Side-chain changes in a nanobody modelled against an acyl carrier protein

The target is an acyl carrier protein from Massilia, with the sequence: MSIDTFIGHFAEALETGAGALTPQTVFKDLDNWDSLAALSVIAMIDEHYGASIGGADLEKARSLQDLHELVAQRRA

The starting nanobody, numbered sequentially along its chain, is: QVQLQESGGGLVQAGGSLRLSCAVSGISVSSTYFYWYRQAPGKQRELVAIILLSGRELYADSAKGRFTISRDNTKNTVYLQMDNLKPEDTAVYYCNARRRGSSYWGQGTQVTVSS

Structure prediction before any mutation:
Amino acid sequence: MSIDTFIGHFAEALETGAGALTPQTVFKDLDNWDSLAALSVIAMIDEHYGASIGGADLEKARSLQDLHELVAQRRA
Amino acid sequence: QVQLQESGGGLVQAGGSLRLSCAVSGISVSSTYFYWYRQAPGKQRELVAIILLSGRELYADSAKGRFTISRDNTKNTVYLQMDNLKPEDTAVYYCNARRRGSSYWGQGTQVTVSS
């Protein structure tokens, strides 16, 4: 499970370009982050990784790297 | 080939209920992610509800406790049950299907809630 692939799916879920996103990006600071974006990300993670996460999980994670690691744990 | 056709919209008084339908052809609703969106005049389109492949339902805060998304595999149809409607719910409602990286949209159905 590649961090670069994950960032691509994340960018698609937010309908934004992936070029500015890095593993260190604090995704909750993005201009287009809101409660609706959170739902789209939850659905994206289910679709591409088969992992079930919720709003509490998104609250705890800061960076895209953090979120990627959480998803990897939930797939196991 | 894939077609989504919304219906069930109309004019309703505040406090009333409507059930929107999204009739699907060309793909099975049981293998597809479904979204309901709405767009009010002069506003950006907003997500209302999602039903995941597992059957898990996700709702925007504005819809929680009042709206219910569901699937009927025998009719190949997705529903949005809308209860306790408010004037703020007035919008065109769209269903959206996502499968294998493809996205399909219906034409929309108008919901108008009068006070």

All structures and binding effects described here come from computation, and none is an experimental observation.

Step 1 combines S54E in CDR2 with G101R in CDR3, and the pair underperforms the starting design in silico. Binder S54 has no stable contact with the target, and G101 only grazes target E47. The variant has no reliably predicted binding mode, so neither new charge can be singled out as the cause. The starting design remains the parent sequence.

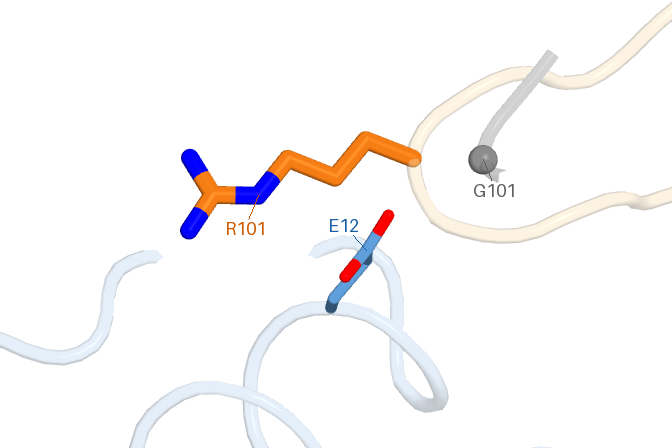
G101R near target E12, with the old side chain in gray, the new one in orange and the target in blue. Here and below, any dashes link polar atoms that lie close in one sampled model; a bond that most other predictions lack is treated as absent in the text.

In step 2, L52Y underperforms by a wide margin in silico. This CDR2 leucine rests against A43 and D46 on a target helix, and with tyrosine the complex can no longer be modelled with confidence. A plausible reading is that the site suits the particular shape of leucine and has little room for a ring.

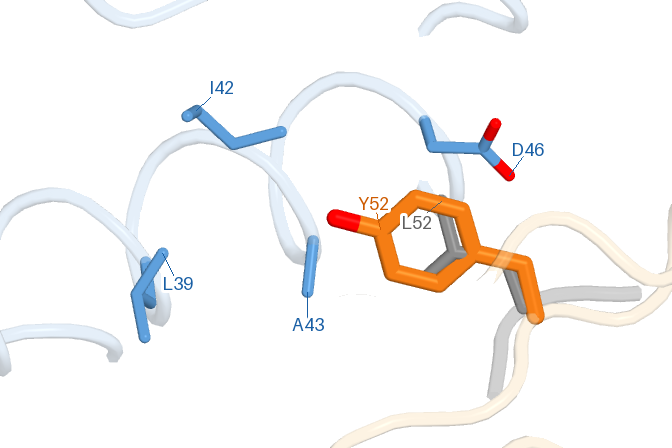
L52Y overlaid on the parent pose, with target L39, I42, A43 and D46.

Step 3 tests L52N, which also underperforms in silico, though less severely. Asparagine is close to leucine in size, yet the predicted placement is again uncertain. Its polar amide is probably a poor substitute for a hydrocarbon against the methyl group of target A43.

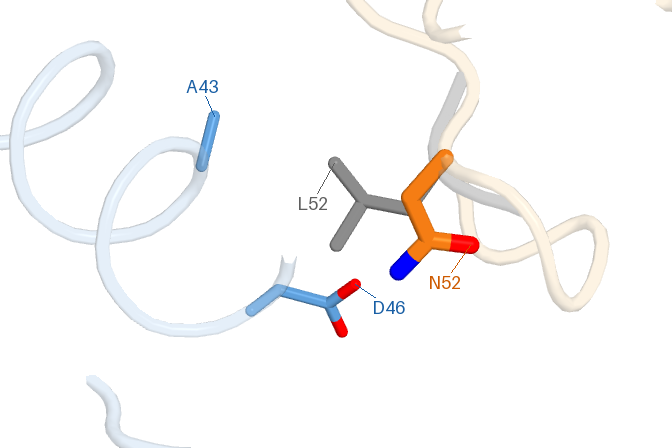
L52N overlaid on the parent pose, with target A43 and D46.

Step 4 pairs T32S in CDR1 with R99I in CDR3, and the variant outperforms the parent sequence in silico. Neither position holds a steady contact with the target before or after, so contacts do not explain the gain, and it cannot be assigned to either change alone. Both are carried forward in the new parent sequence.

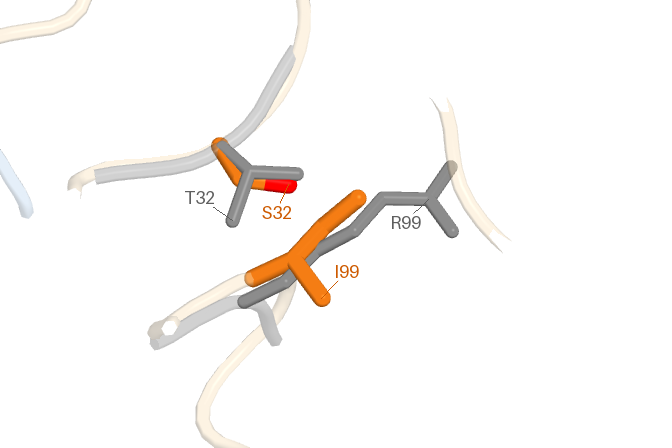
R99I and T32S, with no target residue close enough to be drawn.

R56N and L58E, made together in CDR2 in step 5, strongly underperform in silico. In the parent sequence, R56 hydrogen bonds to S52 and the backbone of I53 in a target loop, while binder L58 lies against target I42. The variant has no dependable pose. Asparagine may lack the reach of arginine, and glutamate brings charge to a nonpolar contact, but their effects are not separated here.

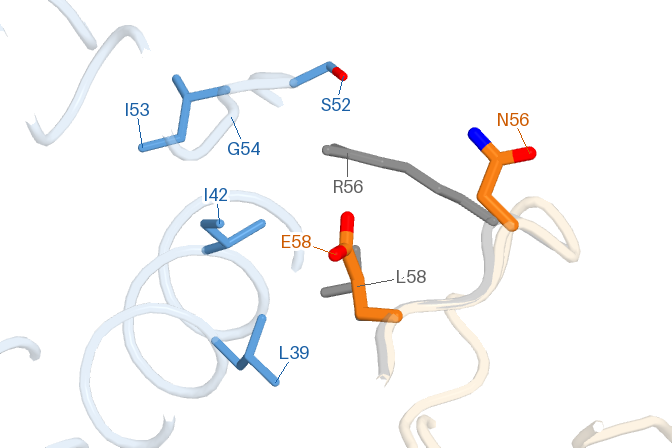
R56N and L58E overlaid on the parent pose, with target L39, I42, S52, I53 and G54.

Step 6 makes only L58I, and this too falls far below the parent sequence in silico. The leucine contact with target I42 gives way to an uncertain binding mode. Isoleucine is similarly hydrophobic but branches nearer the backbone, which suggests that this position depends on shape as well as on nonpolar character.

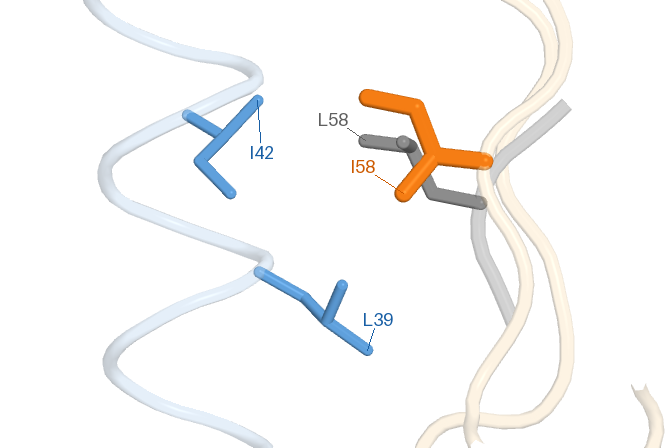
L58I with target L39 and I42.

In step 7, the combination of L52I and R56P underperforms heavily in silico. It alters both the leucine that meets target A43 and D46 and the arginine that bonds to the target loop, and no credible complex is predicted. Proline cannot donate hydrogen bonds and restricts the backbone, although either change could account for the loss.

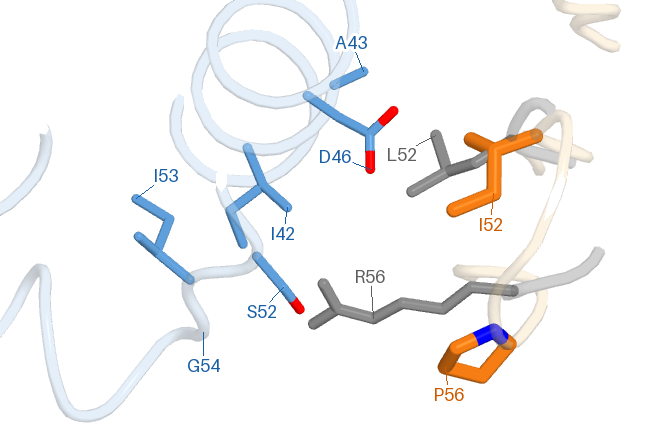
R56P and L52I overlaid on the parent pose, with target I42, A43, D46, S52, I53 and G54.

Step 8 introduces R56S alone, which underperforms by a large margin in silico and leaves the nanobody's placement unresolved. Serine can form hydrogen bonds but is probably too short to reach target S52 and the I53 backbone. Together with the asparagine and proline variants, it points to a need for a long hydrogen-bond donor at binder position 56.

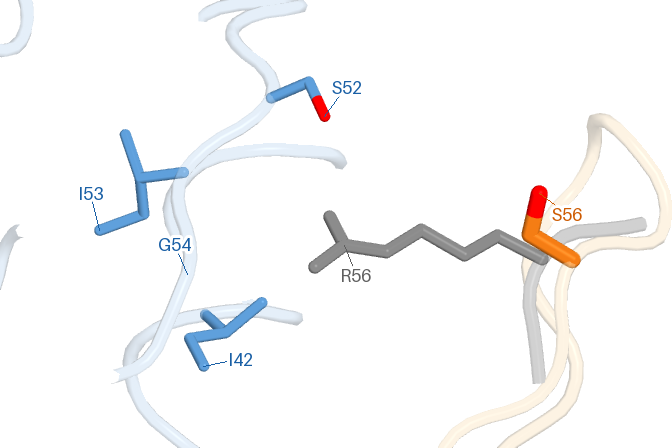
R56S overlaid on the parent pose, with target I42, S52, I53 and G54.

Y35V in CDR1, step 9, markedly underperforms the parent sequence in silico. The tyrosine lies against target A43, as do binder I50 and L52, whereas the valine variant yields no trustworthy pose. Alanine projects very little from its helix, so a large binder side chain may be needed to fill the space beside it.

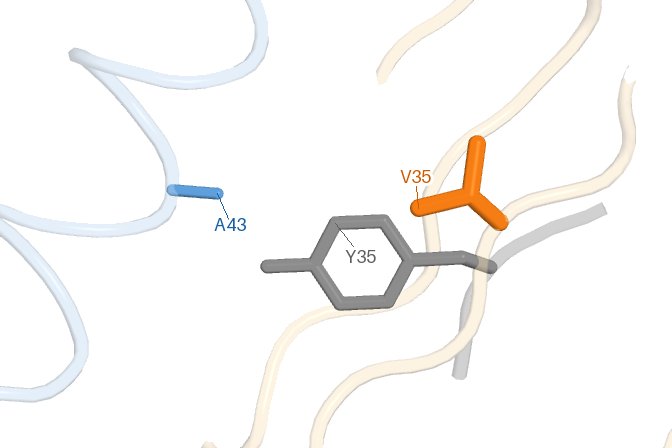
Y35V with target A43.

Step 10 is G101E, which underperforms in silico. Where glycine only brushes target E47, the glutamate forms a hydrogen bond to target H48 but also sits near the negative charge of target E12. Repulsion may outweigh the new bond. Since the variant carrying arginine here also fares worse, a preference for the small, flexible glycine is possible too. The parent sequence keeps G101.

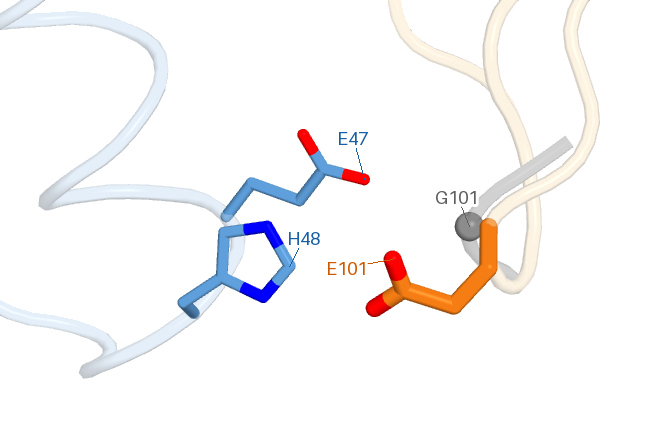
G101E with target E47 and H48.

In step 11, Y33F produces a variant that greatly underperforms in silico. This CDR1 tyrosine hydrogen bonds to target D46 and lies across D46 and E47. Phenylalanine retains the ring and lacks only the hydroxyl, yet the pose becomes unreliable, implying that the hydrogen bond is an important anchor.

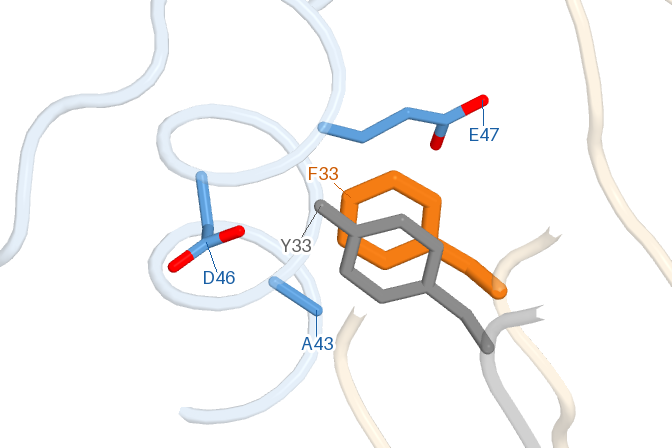
Y33F with target A43, D46 and E47.

Step 12, Y33E, likewise underperforms sharply in silico, with no well-defined complex. Glutamate removes both the ring and the hydroxyl donor. In the parent pose it would also place a negative charge beside target D46 and E47, where repulsion is expected.

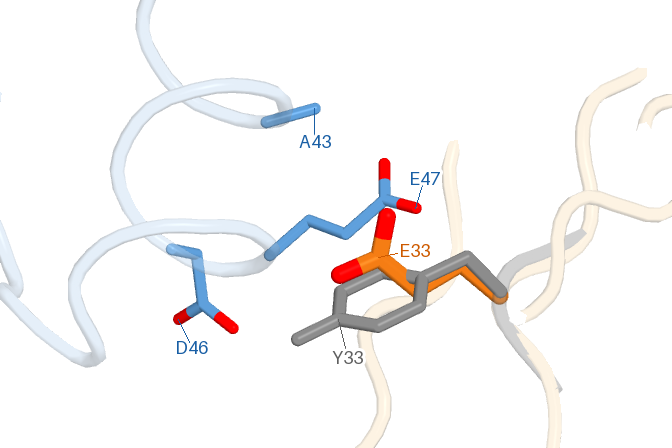
Y33E overlaid on the parent pose, with target A43, D46 and E47.

Step 13 makes L52I on its own, and it substantially underperforms in silico. The leucine's fit against target A43 and D46 is replaced by an uncertain prediction, so this change can cause a large loss without the R56P of step 7. As at binder position 58, the site appears to distinguish leucine from its isomer by shape.

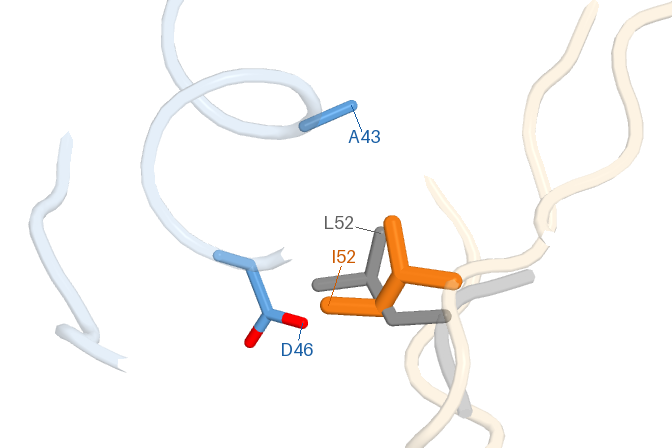
L52I with target A43 and D46.

L53I in CDR2, step 14, performs about level with the parent sequence in silico. Neither leucine nor isoleucine at this binder position engages the target steadily, which may explain the tolerance. A salt bridge appears elsewhere, between binder R45 and target E15, without a clear overall benefit. The change is not retained.

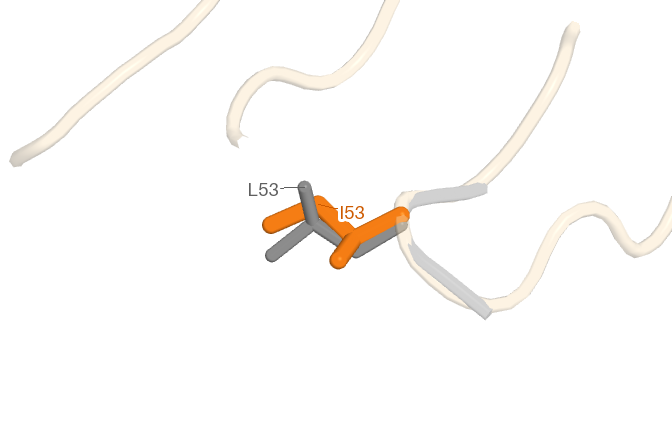
L53I, with no target residue close enough to be drawn.

Step 15 introduces F34L in CDR1, and it outperforms the parent sequence in silico. Neither side chain makes a lasting target contact. Position 34 typically faces the nanobody core, so leucine might adjust how the neighbouring Y33 and Y35 are presented, but the contacts do not establish this. F34L joins T32S and R99I in the parent sequence.

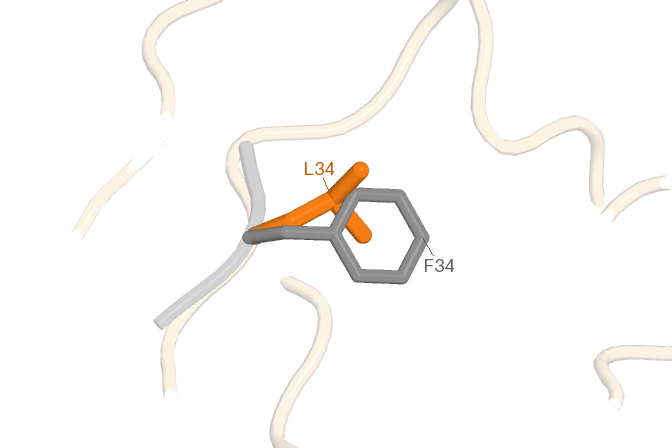
F34L, with no target residue close enough to be drawn.

In step 16, Y33H together with I50Y in CDR2 severely underperforms in silico. In the current parent sequence, Y33 hydrogen bonds to both the side chain and the backbone of target D46 and lies along D46 and E47, while I50 covers target L39 and A43. The variant cannot be placed with confidence. Histidine may fall short of D46 and tyrosine may crowd the nonpolar patch, but the two contributions remain unseparated.

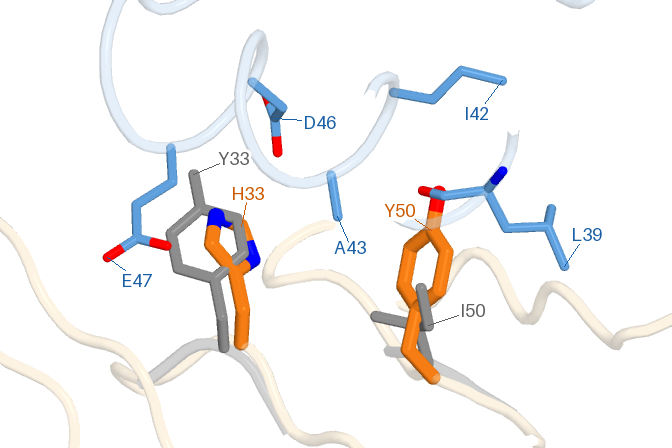
Y33H and I50Y with target L39, I42, A43, D46 and E47.

With L53V, step 17 outperforms the parent sequence in silico. Like leucine and isoleucine, valine at this binder position has no stable target contact, so the contacts offer no explanation. Because isoleucine makes little difference, the smaller size of valine seems a likelier factor than its branching. L53V is added to the parent sequence.

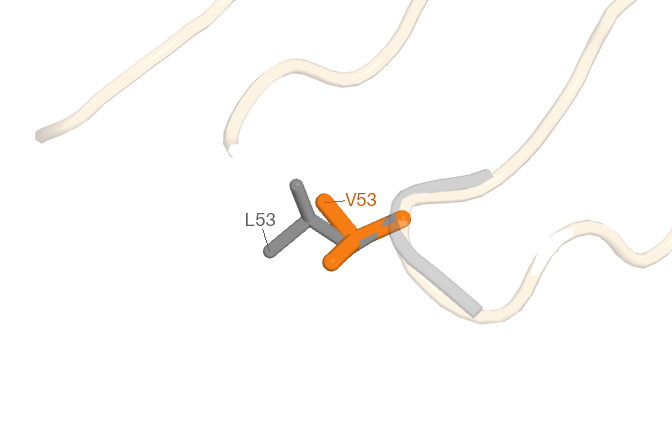
L53V, with no target residue close enough to be drawn.

Step 18 tests L52D, which underperforms drastically in silico and gives no reliable pose. Aspartate would exchange the nonpolar contact with target A43 for a negative charge next to target D46. Taken with tyrosine, asparagine and isoleucine, it suggests that this position needs both the hydrophobicity and the geometry of leucine.

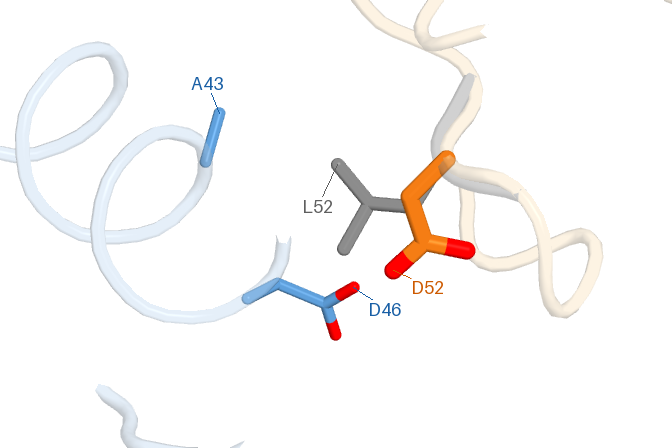
L52D overlaid on the parent pose, with target A43 and D46.

In step 19, R98E in CDR3 underperforms by a wide margin in silico. In the parent sequence, R98 forms salt bridges with target E12 and E47 and also rests against E47. With the charge reversed, the binding mode is unresolved, most likely because attraction to these glutamates turns into repulsion. R98 is kept.

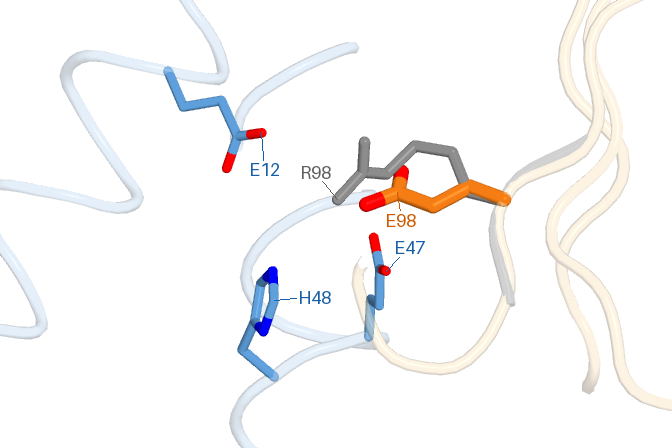
R98E overlaid on the parent pose, with target E12, E47 and H48.

The best design is the parent sequence from step 17, which carries T32S, F34L, L53V and R99I. It far outperforms the starting design in silico, and its interface is predicted with confidence.

Its sequence is: QVQLQESGGGLVQAGGSLRLSCAVSGISVSSSYLYWYRQAPGKQRELVAIILVSGRELYADSAKGRFTISRDNTKNTVYLQMDNLKPEDTAVYYCNARIRGSSYWGQGTQVTVSS

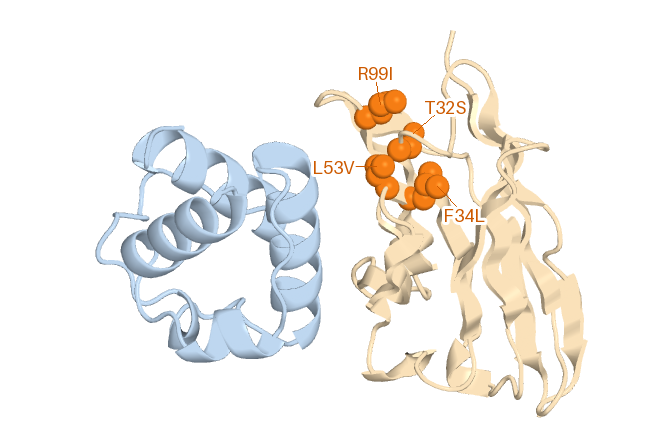
The final complex, with the target in pale blue, the binder in pale orange and the side chains that differ from the start as orange spheres.

Against this target, the predictions favor closely fitted hydrophobic side chains over the helical patch formed by L39, I42 and A43. Binder L47, in the framework, and I50 meet L39, binder L58 meets I42, and binder Y35, I50 and L52 surround A43. Leucine is preferred at 52 and 58, even over isoleucine, and tyrosine over the smaller valine at 35. The evidence is thinner for L47, which is never changed, and for I50, which is changed only in a pair.

Around that patch, the predictions favor hydrogen-bond donors and positive charge at specific positions. Binder Y33 supplies a ring and a hydroxyl for target D46 and E47, R56 reaches target S52 and the I53 backbone, and R98 pairs with target E12 and E47. They disfavor acidic residues facing these carboxylates, at binder positions 33, 52, 98 and 101, as well as a shorter side chain at 56 or loss of the hydroxyl at 33. All the retained changes lie at positions without steady target contact, so the predictions favor preserving the contacting side chains and varying their neighbours.